Scientist: The target is a UDP-glycosyltransferase domain-containing protein from Pentapetalae, possibly just one domain: MSWLNDKHNGSVVYVSFGSAAKLGVDQMEEVAWALKGSGYHFLWVVRATEQAKLPAGFLEETSEKGLVVTWCPQLEVLSHKSTGCFVTHCGFNSVLEALSLGVPMVAVPQWTDQPTNAKFVEDVWGIGIRAQREKEGIVKREVLEGCIKEVMVGEKGEGVRKNANKWKKLATEAIDEGGSSDKNIDEFVAKLM

The starting design is a 63-residue minibinder: MSKIERAFEALLERIREDGSEKGQELYEMAQNARRQALKSNASPESWERILRIFAGAFEEIKQ

Predicted complex (target, then binder):
Amino acid sequence: MSWLNDKHNGSVVYVSFGSAAKLGVDQMEEVAWALKGSGYHFLWVVRATEQAKLPAGFLEETSEKGLVVTWCPQLEVLSHKSTGCFVTHCGFNSVLEALSLGVPMVAVPQWTDQPTNAKFVEDVWGIGIRAQREKEGIVKREVLEGCIKEVMVGEKGEGVRKNANKWKKLATEAIDEGGSSDKNIDEFVAKLM
Amino acid sequence: MSKIERAFEALLERIREDGSEKGQELYEMAQNARRQALKSNASPESWERILRIFAGAFEEIKQ
């Protein structure tokens, strides 16, 4: 966490593909070189058993800009002022966390419900963009780098950040002082019925 | 069952009735969220957060 404290607001790319994910060596390489090529600071969670898949020289070449860890407290990272976007597989819990904390996303779905979650992230909630896969089924570094840059500083990124704030406010409104939670729920249910 | 949990059940029923492809997808995501909230014994605050997120998504797909 102290590594994040020294970074400017919104300047860090946080990367996690979830605890169950096992990316192929080719996909790991594309992610690694996209992060380097982006020029942003990054915090990347790579399980100890998967670190051998990192390209030769990557850690040395990125040591001043990036940090690879085996674990981090994801909620604290996502809520940190320095975190600018979340590159993720779009596991549903991670999507809920990003929505609740107002964090823009770059979606790299892997399997199960993740492709549908990623569709909603981009098309319904509007808090991220999907990284398109090539014919070989991987996301190339140029695509991923472009998605990161677009979210961080692009025109689409302005809309994404605005939407992320909207959903953050919506998700946290229920905790109004004065005990309005039950009243808000009654009004909300009445509107649905 | 709490008031917030009953509200989420009502939302699920409304989403199920939508009939669109996005409505079906949203329904499955919302059922998954409900299952995980029950498993983790989610707080009332967490339940309301989920309720608002899914209700908001439902409003978006209806546009």

Where does it sit?

Colleague: Its three helices meet a mostly helical site, including the target's hydrophobic Phe92, Phe120, Trp125 and Phe188 and charged Lys119 and Asp186. Every structure and change in binding here is computed, not measured.

Scientist: Does substituting I4V and A10L in the binder improve binding?

Colleague: Yes, the prediction improves, and this becomes the working design. Val4 keeps isoleucine's contact with target Ile185. Ala10 only grazes target Met193, whereas Leu10 reaches Val189 and Leu192, and binder Arg14 also meets Leu192. Extra hydrophobic contact plausibly helps, though neither substitution is tested alone.

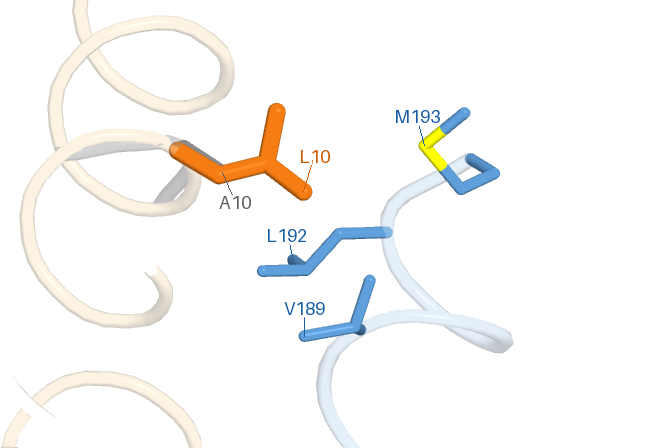
A10L beside target Val189, Leu192 and Met193, with the old side chain gray, the new one orange and target residues blue. Only one of the repeated predictions is pictured each time, with dashes for its possible hydrogen bonds; some don't hold up in repeat predictions, and the text doesn't count them.

Scientist: True or false: with E48A, the binder no longer binds as well as the working design.

Colleague: False; it is predicted to bind better, so E48A stays. Glu48's hydrogen bond to target Ser181 gives way to alanine resting against Ile175. Binder Ile53 gains a backbone hydrogen bond to target Trp125, which Phe54 now also touches. The smaller residue may let the third helix settle closer.

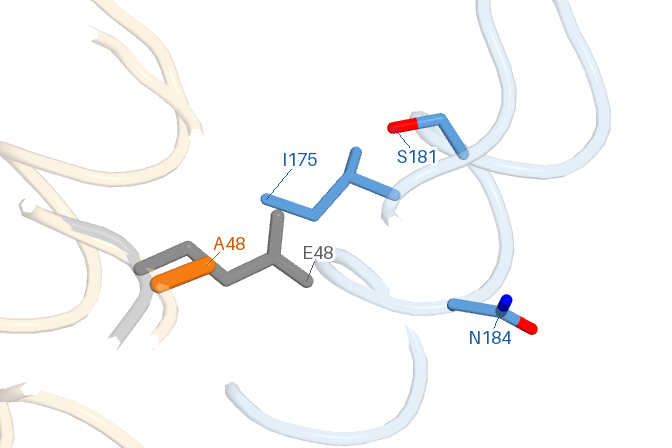
E48A near target Ile175, Ser181 and Asn184.

Scientist: Claim: adding A48V and E59L makes a better binder. Agree or disagree?

Colleague: Disagree; modelled binding is worse. Val48 loses target Ile175 and only brushes Ile185, while position 59 makes no lasting contact either way. Branched valine may suit this helical spot less well than alanine.

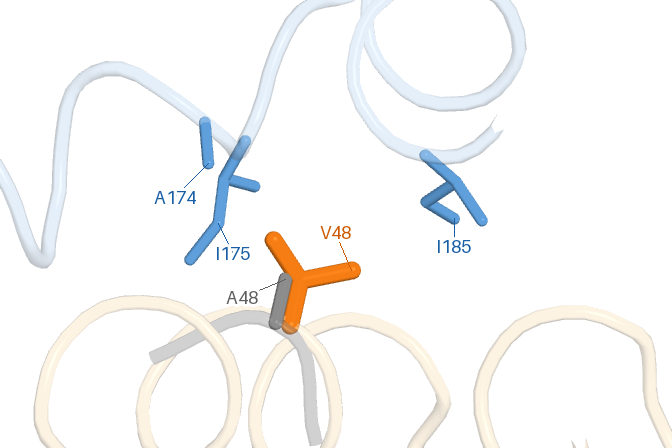
A48V near target Ala174, Ile175 and Ile185.

Scientist: Is binding preserved with E25A and E60P?

Colleague: No, it is predicted to fall sharply, and the binder cannot be placed reliably. In the working design, Glu25 lies against target Thr116 and Phe120 and forms a salt bridge with Lys119, while Glu60 touches target Val124. Alanine cannot make that bridge, and proline can disrupt a helix, so either could contribute.

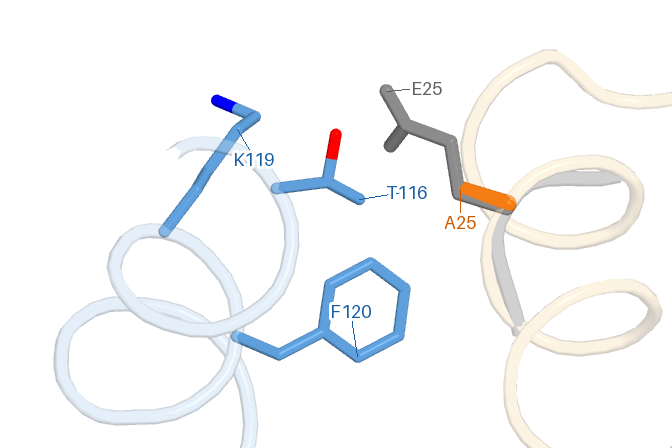
E25A near target Thr116, Lys119 and Phe120.

Scientist: How do E25V and I53M affect the thermodynamic favourability of binding?

Colleague: It drops steeply in the prediction, with no dependable structure. Valine also removes Glu25's charge. Binder Ile53 ordinarily nestles among target Leu96, Leu99, Trp125 and Ala171, where longer methionine might fit poorly.

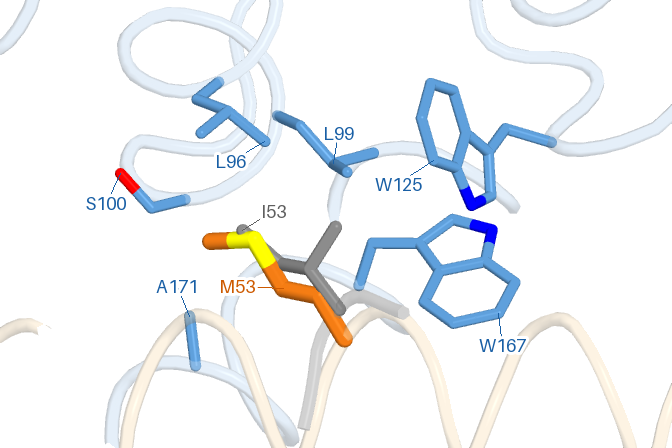
I53M among target Leu96, Leu99, Trp125 and Ala171.

Scientist: Characterise the binding outcome of K3Y with N32A.

Colleague: Impaired binding is predicted. Tyr3 trades lysine's salt bridge with target Asp186 for a hydrogen bond and loses Asp182. Ala32 still touches target Phe92, but binder Phe54 leaves Trp125. Losing a positive charge beside two aspartates is a plausible cost.

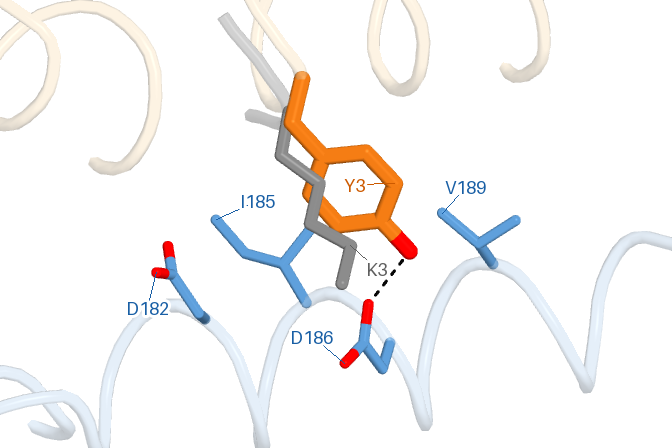
K3Y near target Asp182, Ile185 and Asp186.

Scientist: Does I61W improve binding?

Colleague: No, computed binding is far worse. Binder Ile61 rests on target Val124, and tryptophan may be too bulky there, although no trustworthy structure emerges to confirm it.

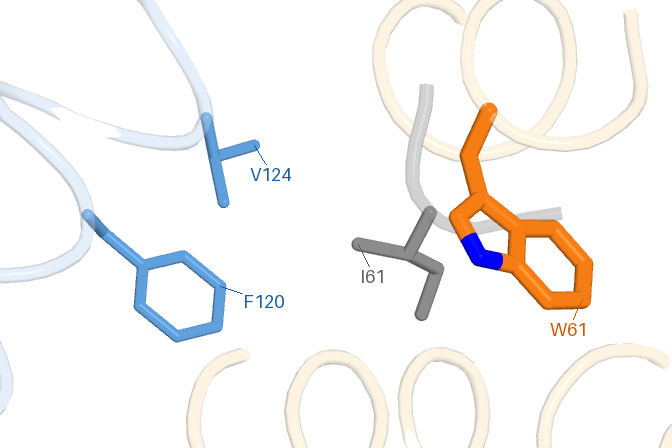
I61W beside target Phe120 and Val124.

Scientist: True or false: R14W with A57W binds less well than the working design.

Colleague: True, far less well in the prediction, with the binder's placement uncertain. Beforehand, Arg14 hydrogen-bonds to target Leu192's backbone and Ala57 sits against target Trp125. The tryptophans could sacrifice the first interaction and crowd the second.

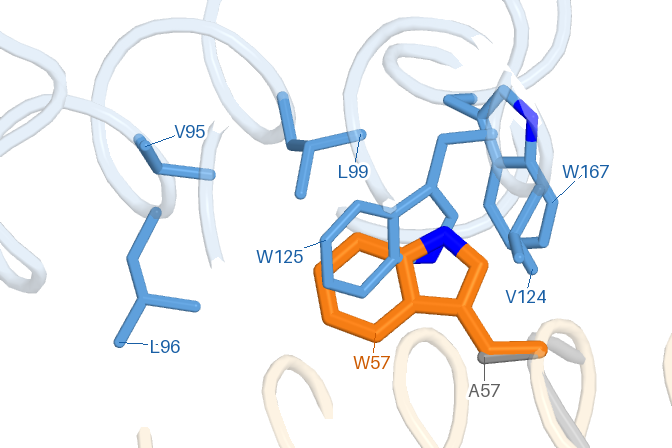
A57W, overlaid on the working design's pose, near target Val124, Trp125 and Trp167.

Scientist: Claim: the design with L26M and A57H binds better. Agree or disagree?

Colleague: Disagree; it is expected to bind much worse. Met26 loses target Phe120, and His57 meets Trp167 instead of Trp125. Binder Glu25 loses its usual partners, including Lys119. Contacts appear elsewhere, including binder Asn32 with target Asn117, suggesting a shift to a poorer fit.

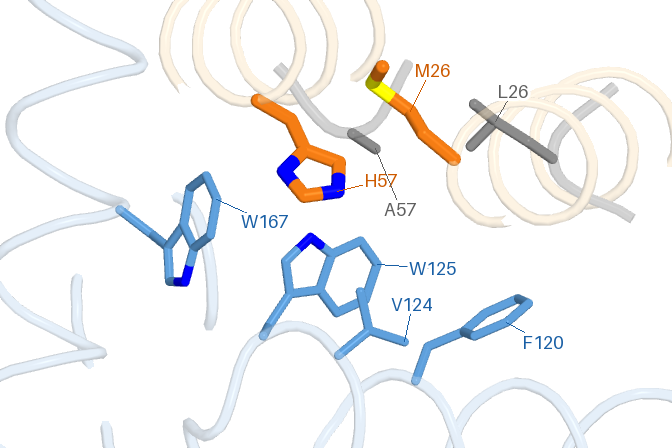
A57H and L26M near target Phe120, Val124, Trp125 and Trp167.

Scientist: Is binding preserved with K3W?

Colleague: No, predicted binding is greatly reduced. Tryptophan keeps target Ile185 but loses Asp182 and the Asp186 salt bridge. Both aromatic replacements suggest that this acidic patch prefers a positive charge, and here the substitution is isolated.

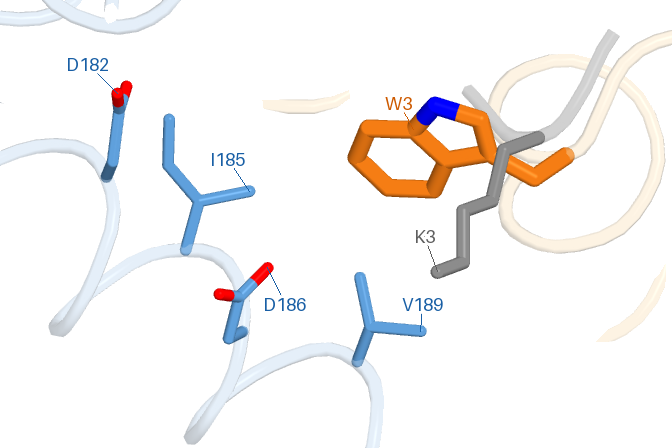
K3W near target Asp182, Ile185 and Asp186.

Scientist: What happens to the favourability of binding with L11R and E59A?

Colleague: It is computed to fall a long way, leaving no reliable arrangement. Binder Leu11 normally lies against target Leu192, while Glu59 has no steady partner. Putting a charge into that hydrophobic contact is the likelier problem, though unproven.

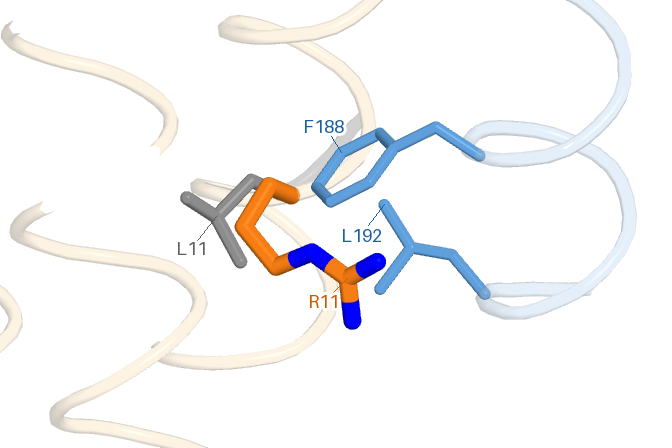
L11R, overlaid on the working design's pose, near target Phe188 and Leu192.

Scientist: How would you characterise F58Y with E60A?

Colleague: Weaker predicted binding. Neither ring at position 58 steadily engages the target. Ala60 scarcely reaches target Val124, which glutamate touches, and binder Ala48 loses Ile175. These losses may outweigh binder Met29's new contact with target Phe92.

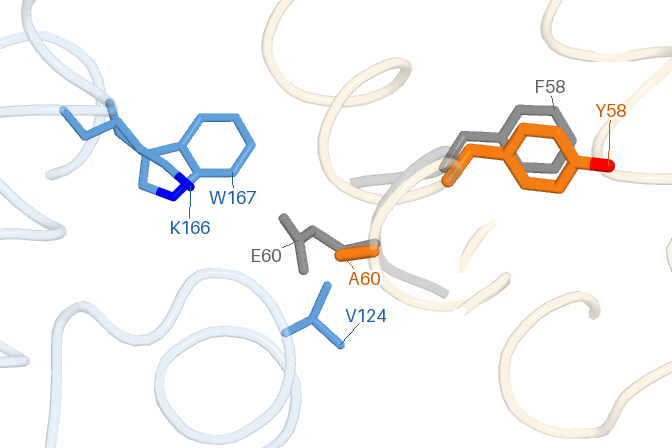
E60A and F58Y with target Val124, Lys166 and Trp167.

Scientist: Do K22L and N32R improve binding?

Colleague: Yes, modelled binding improves, and both join the working design. Lys22 only skims target Lys119 and Phe120, whereas leucine settles on Phe120 and removes a possible charge repulsion. Arg32 keeps target Phe92 and adds a salt bridge with Asp113, and binder Met29 also gains Phe92. Either substitution, or both, could be responsible.

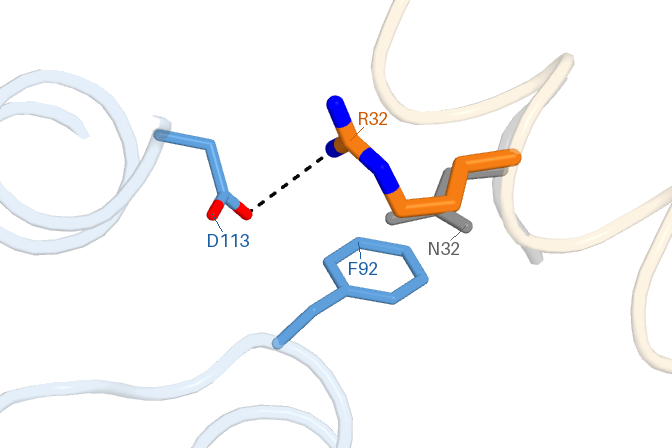
N32R beside target Phe92 and Asp113.

Scientist: True or false: R49H with I61Y weakens binding.

Colleague: True, according to the prediction. His49 retains target Ala171 and adds a hydrogen bond to its backbone, while Tyr61 retains target Val124. The contacts don't explain the decline.

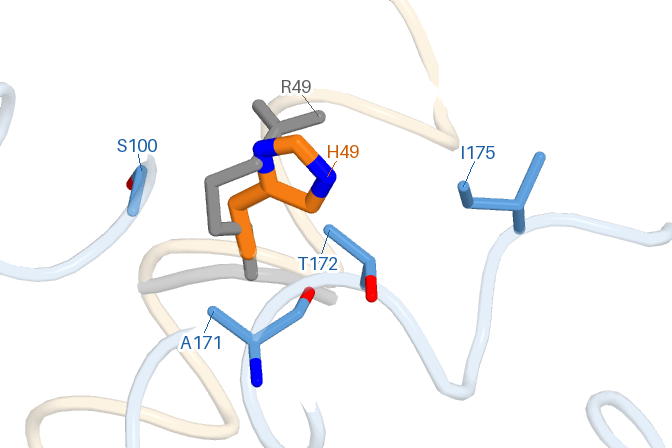
R49H near target Ser100, Ala171, Thr172 and Ile175.

Scientist: Claim: R52Y with E60P beats the working design. Agree or disagree?

Colleague: Disagree; computed binding is worse. Tyr52 keeps target Phe188 but exchanges Leu170 for Ala174. Pro60 loses glutamate's salt bridge with target Lys166 and hardly reaches Val124, which binder Ile61 also leaves. Despite added contacts elsewhere, proline may unsettle the helix end.

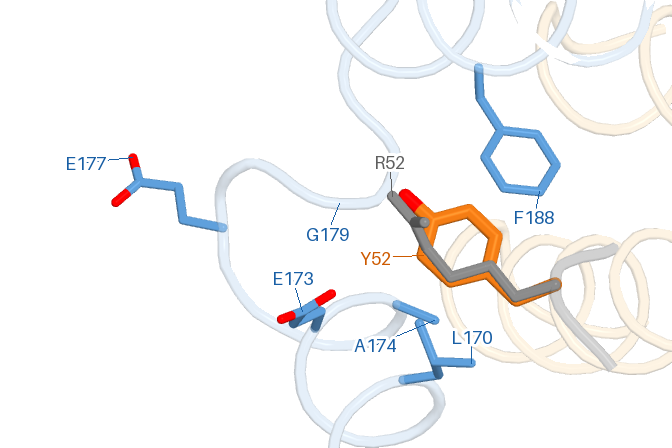
R52Y near target Leu170, Ala174 and Phe188.

Scientist: Is binding preserved with M29E?

Colleague: No, a large loss is predicted. Binder Met29 lies against the target's aromatic Phe92, Phe120 and Trp125. Glutamate abandons them for Thr116 and sits near the like-charged Asp113, while binder Ile53 loses its hydrogen bond to Trp125. Lost hydrophobic packing and repulsion probably both matter.

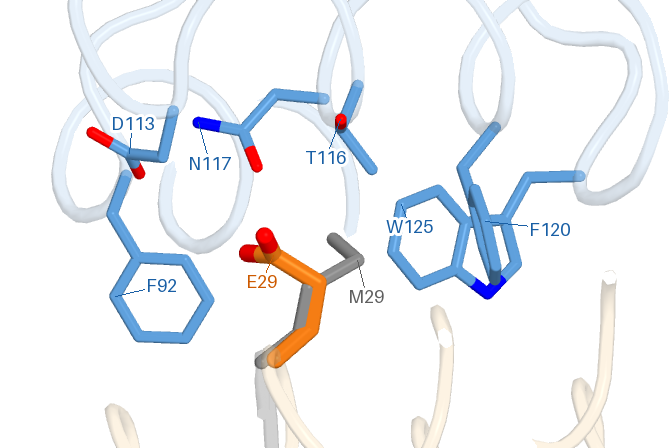
M29E among target Phe92, Asp113, Thr116, Phe120 and Trp125.

Scientist: How is the favourability of binding affected by E25Q and P44H?

Colleague: It is about unchanged in the prediction, so neither is kept. Gln25 retains target Thr116 and Phe120, with a hydrogen bond replacing the Lys119 salt bridge. Pro44 only grazes target Ser180, whereas histidine touches Glu177 and Ile175, hydrogen-bonding to the latter's backbone. Glutamine may suffice, or histidine may offset a loss.

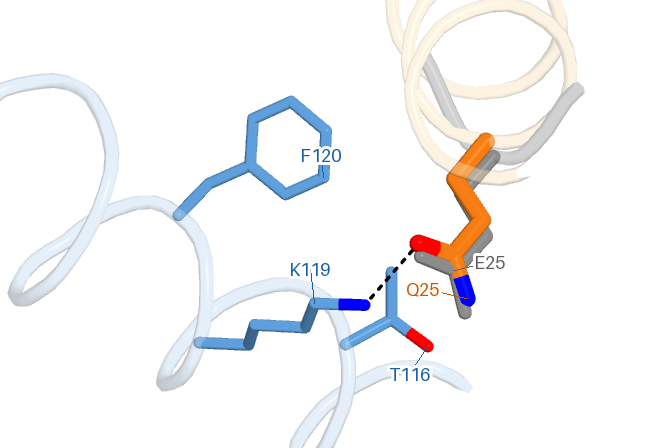
E25Q near target Thr116, Lys119 and Phe120.

Scientist: Characterise the outcome of L10R with L26F.

Colleague: Severely impaired binding is predicted. Leu10 touches target Val189 and Met193 only lightly in the working design, and Arg10 leans on Met193. Phe26 keeps target Phe120, but binder Lys3, Glu25 and Arg32 lose Ile185, Thr116 and Phe92, respectively. The larger side chains may displace the binder.

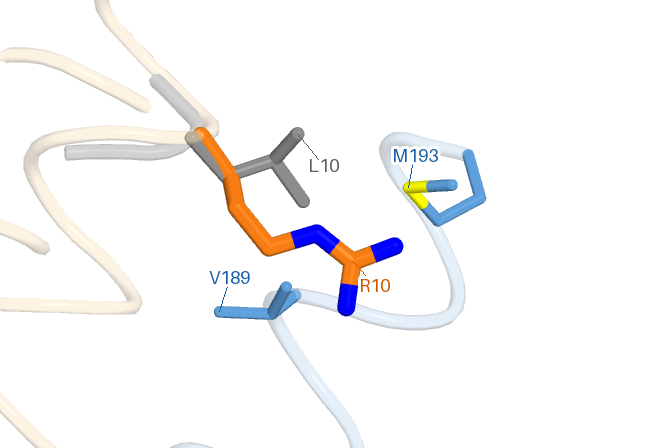
L10R beside target Val189 and Met193.

Scientist: Which design is best overall?

Colleague: The one carrying I4V, A10L, K22L, N32R and E48A, which has a confidently modelled interface and is predicted to bind far better than the start: MSKVERAFELLLERIREDGSELGQELYEMAQRARRQALKSNASPESWARILRIFAGAFEEIKQ

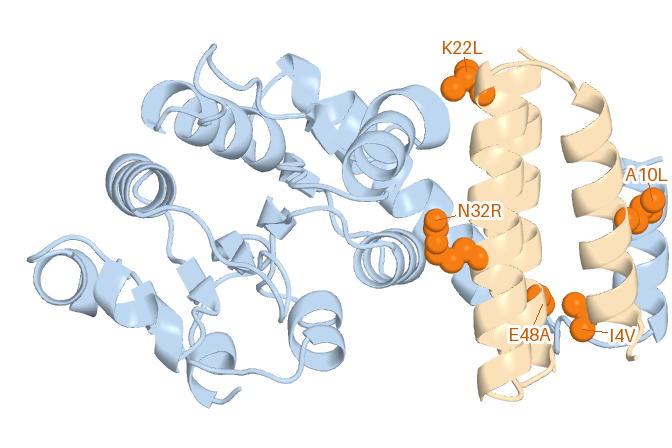
The final complex, with the target pale blue, the binder pale orange and side chains that differ from the start as orange spheres.

Scientist: So what does this target want from a binder?

Colleague: The predictions favour a hydrophobic centre, with binder Met29, Ile53 and Phe54 covering the target's surface around Phe92, Leu96 and Trp125. Leucines at binder positions 22 and 26 suit target Phe120, Leu11 suits Leu192, and Ile61 suits Val124. Alanine is preferred among the residues tried at 48 and 57.

Around that centre they favour complementary charges: binder Lys3, Glu25, Arg32 and Glu60 opposite target Asp186, Lys119, Asp113 and Lys166, respectively, although glutamine may serve at 25.

They argue most directly against glutamate at 29 and tryptophan at 3 or 61. With less certainty, because those substitutions come in pairs, they also discourage bulk at 57, arginine at 10 or 11, small nonpolar residues at 25 and proline at 60.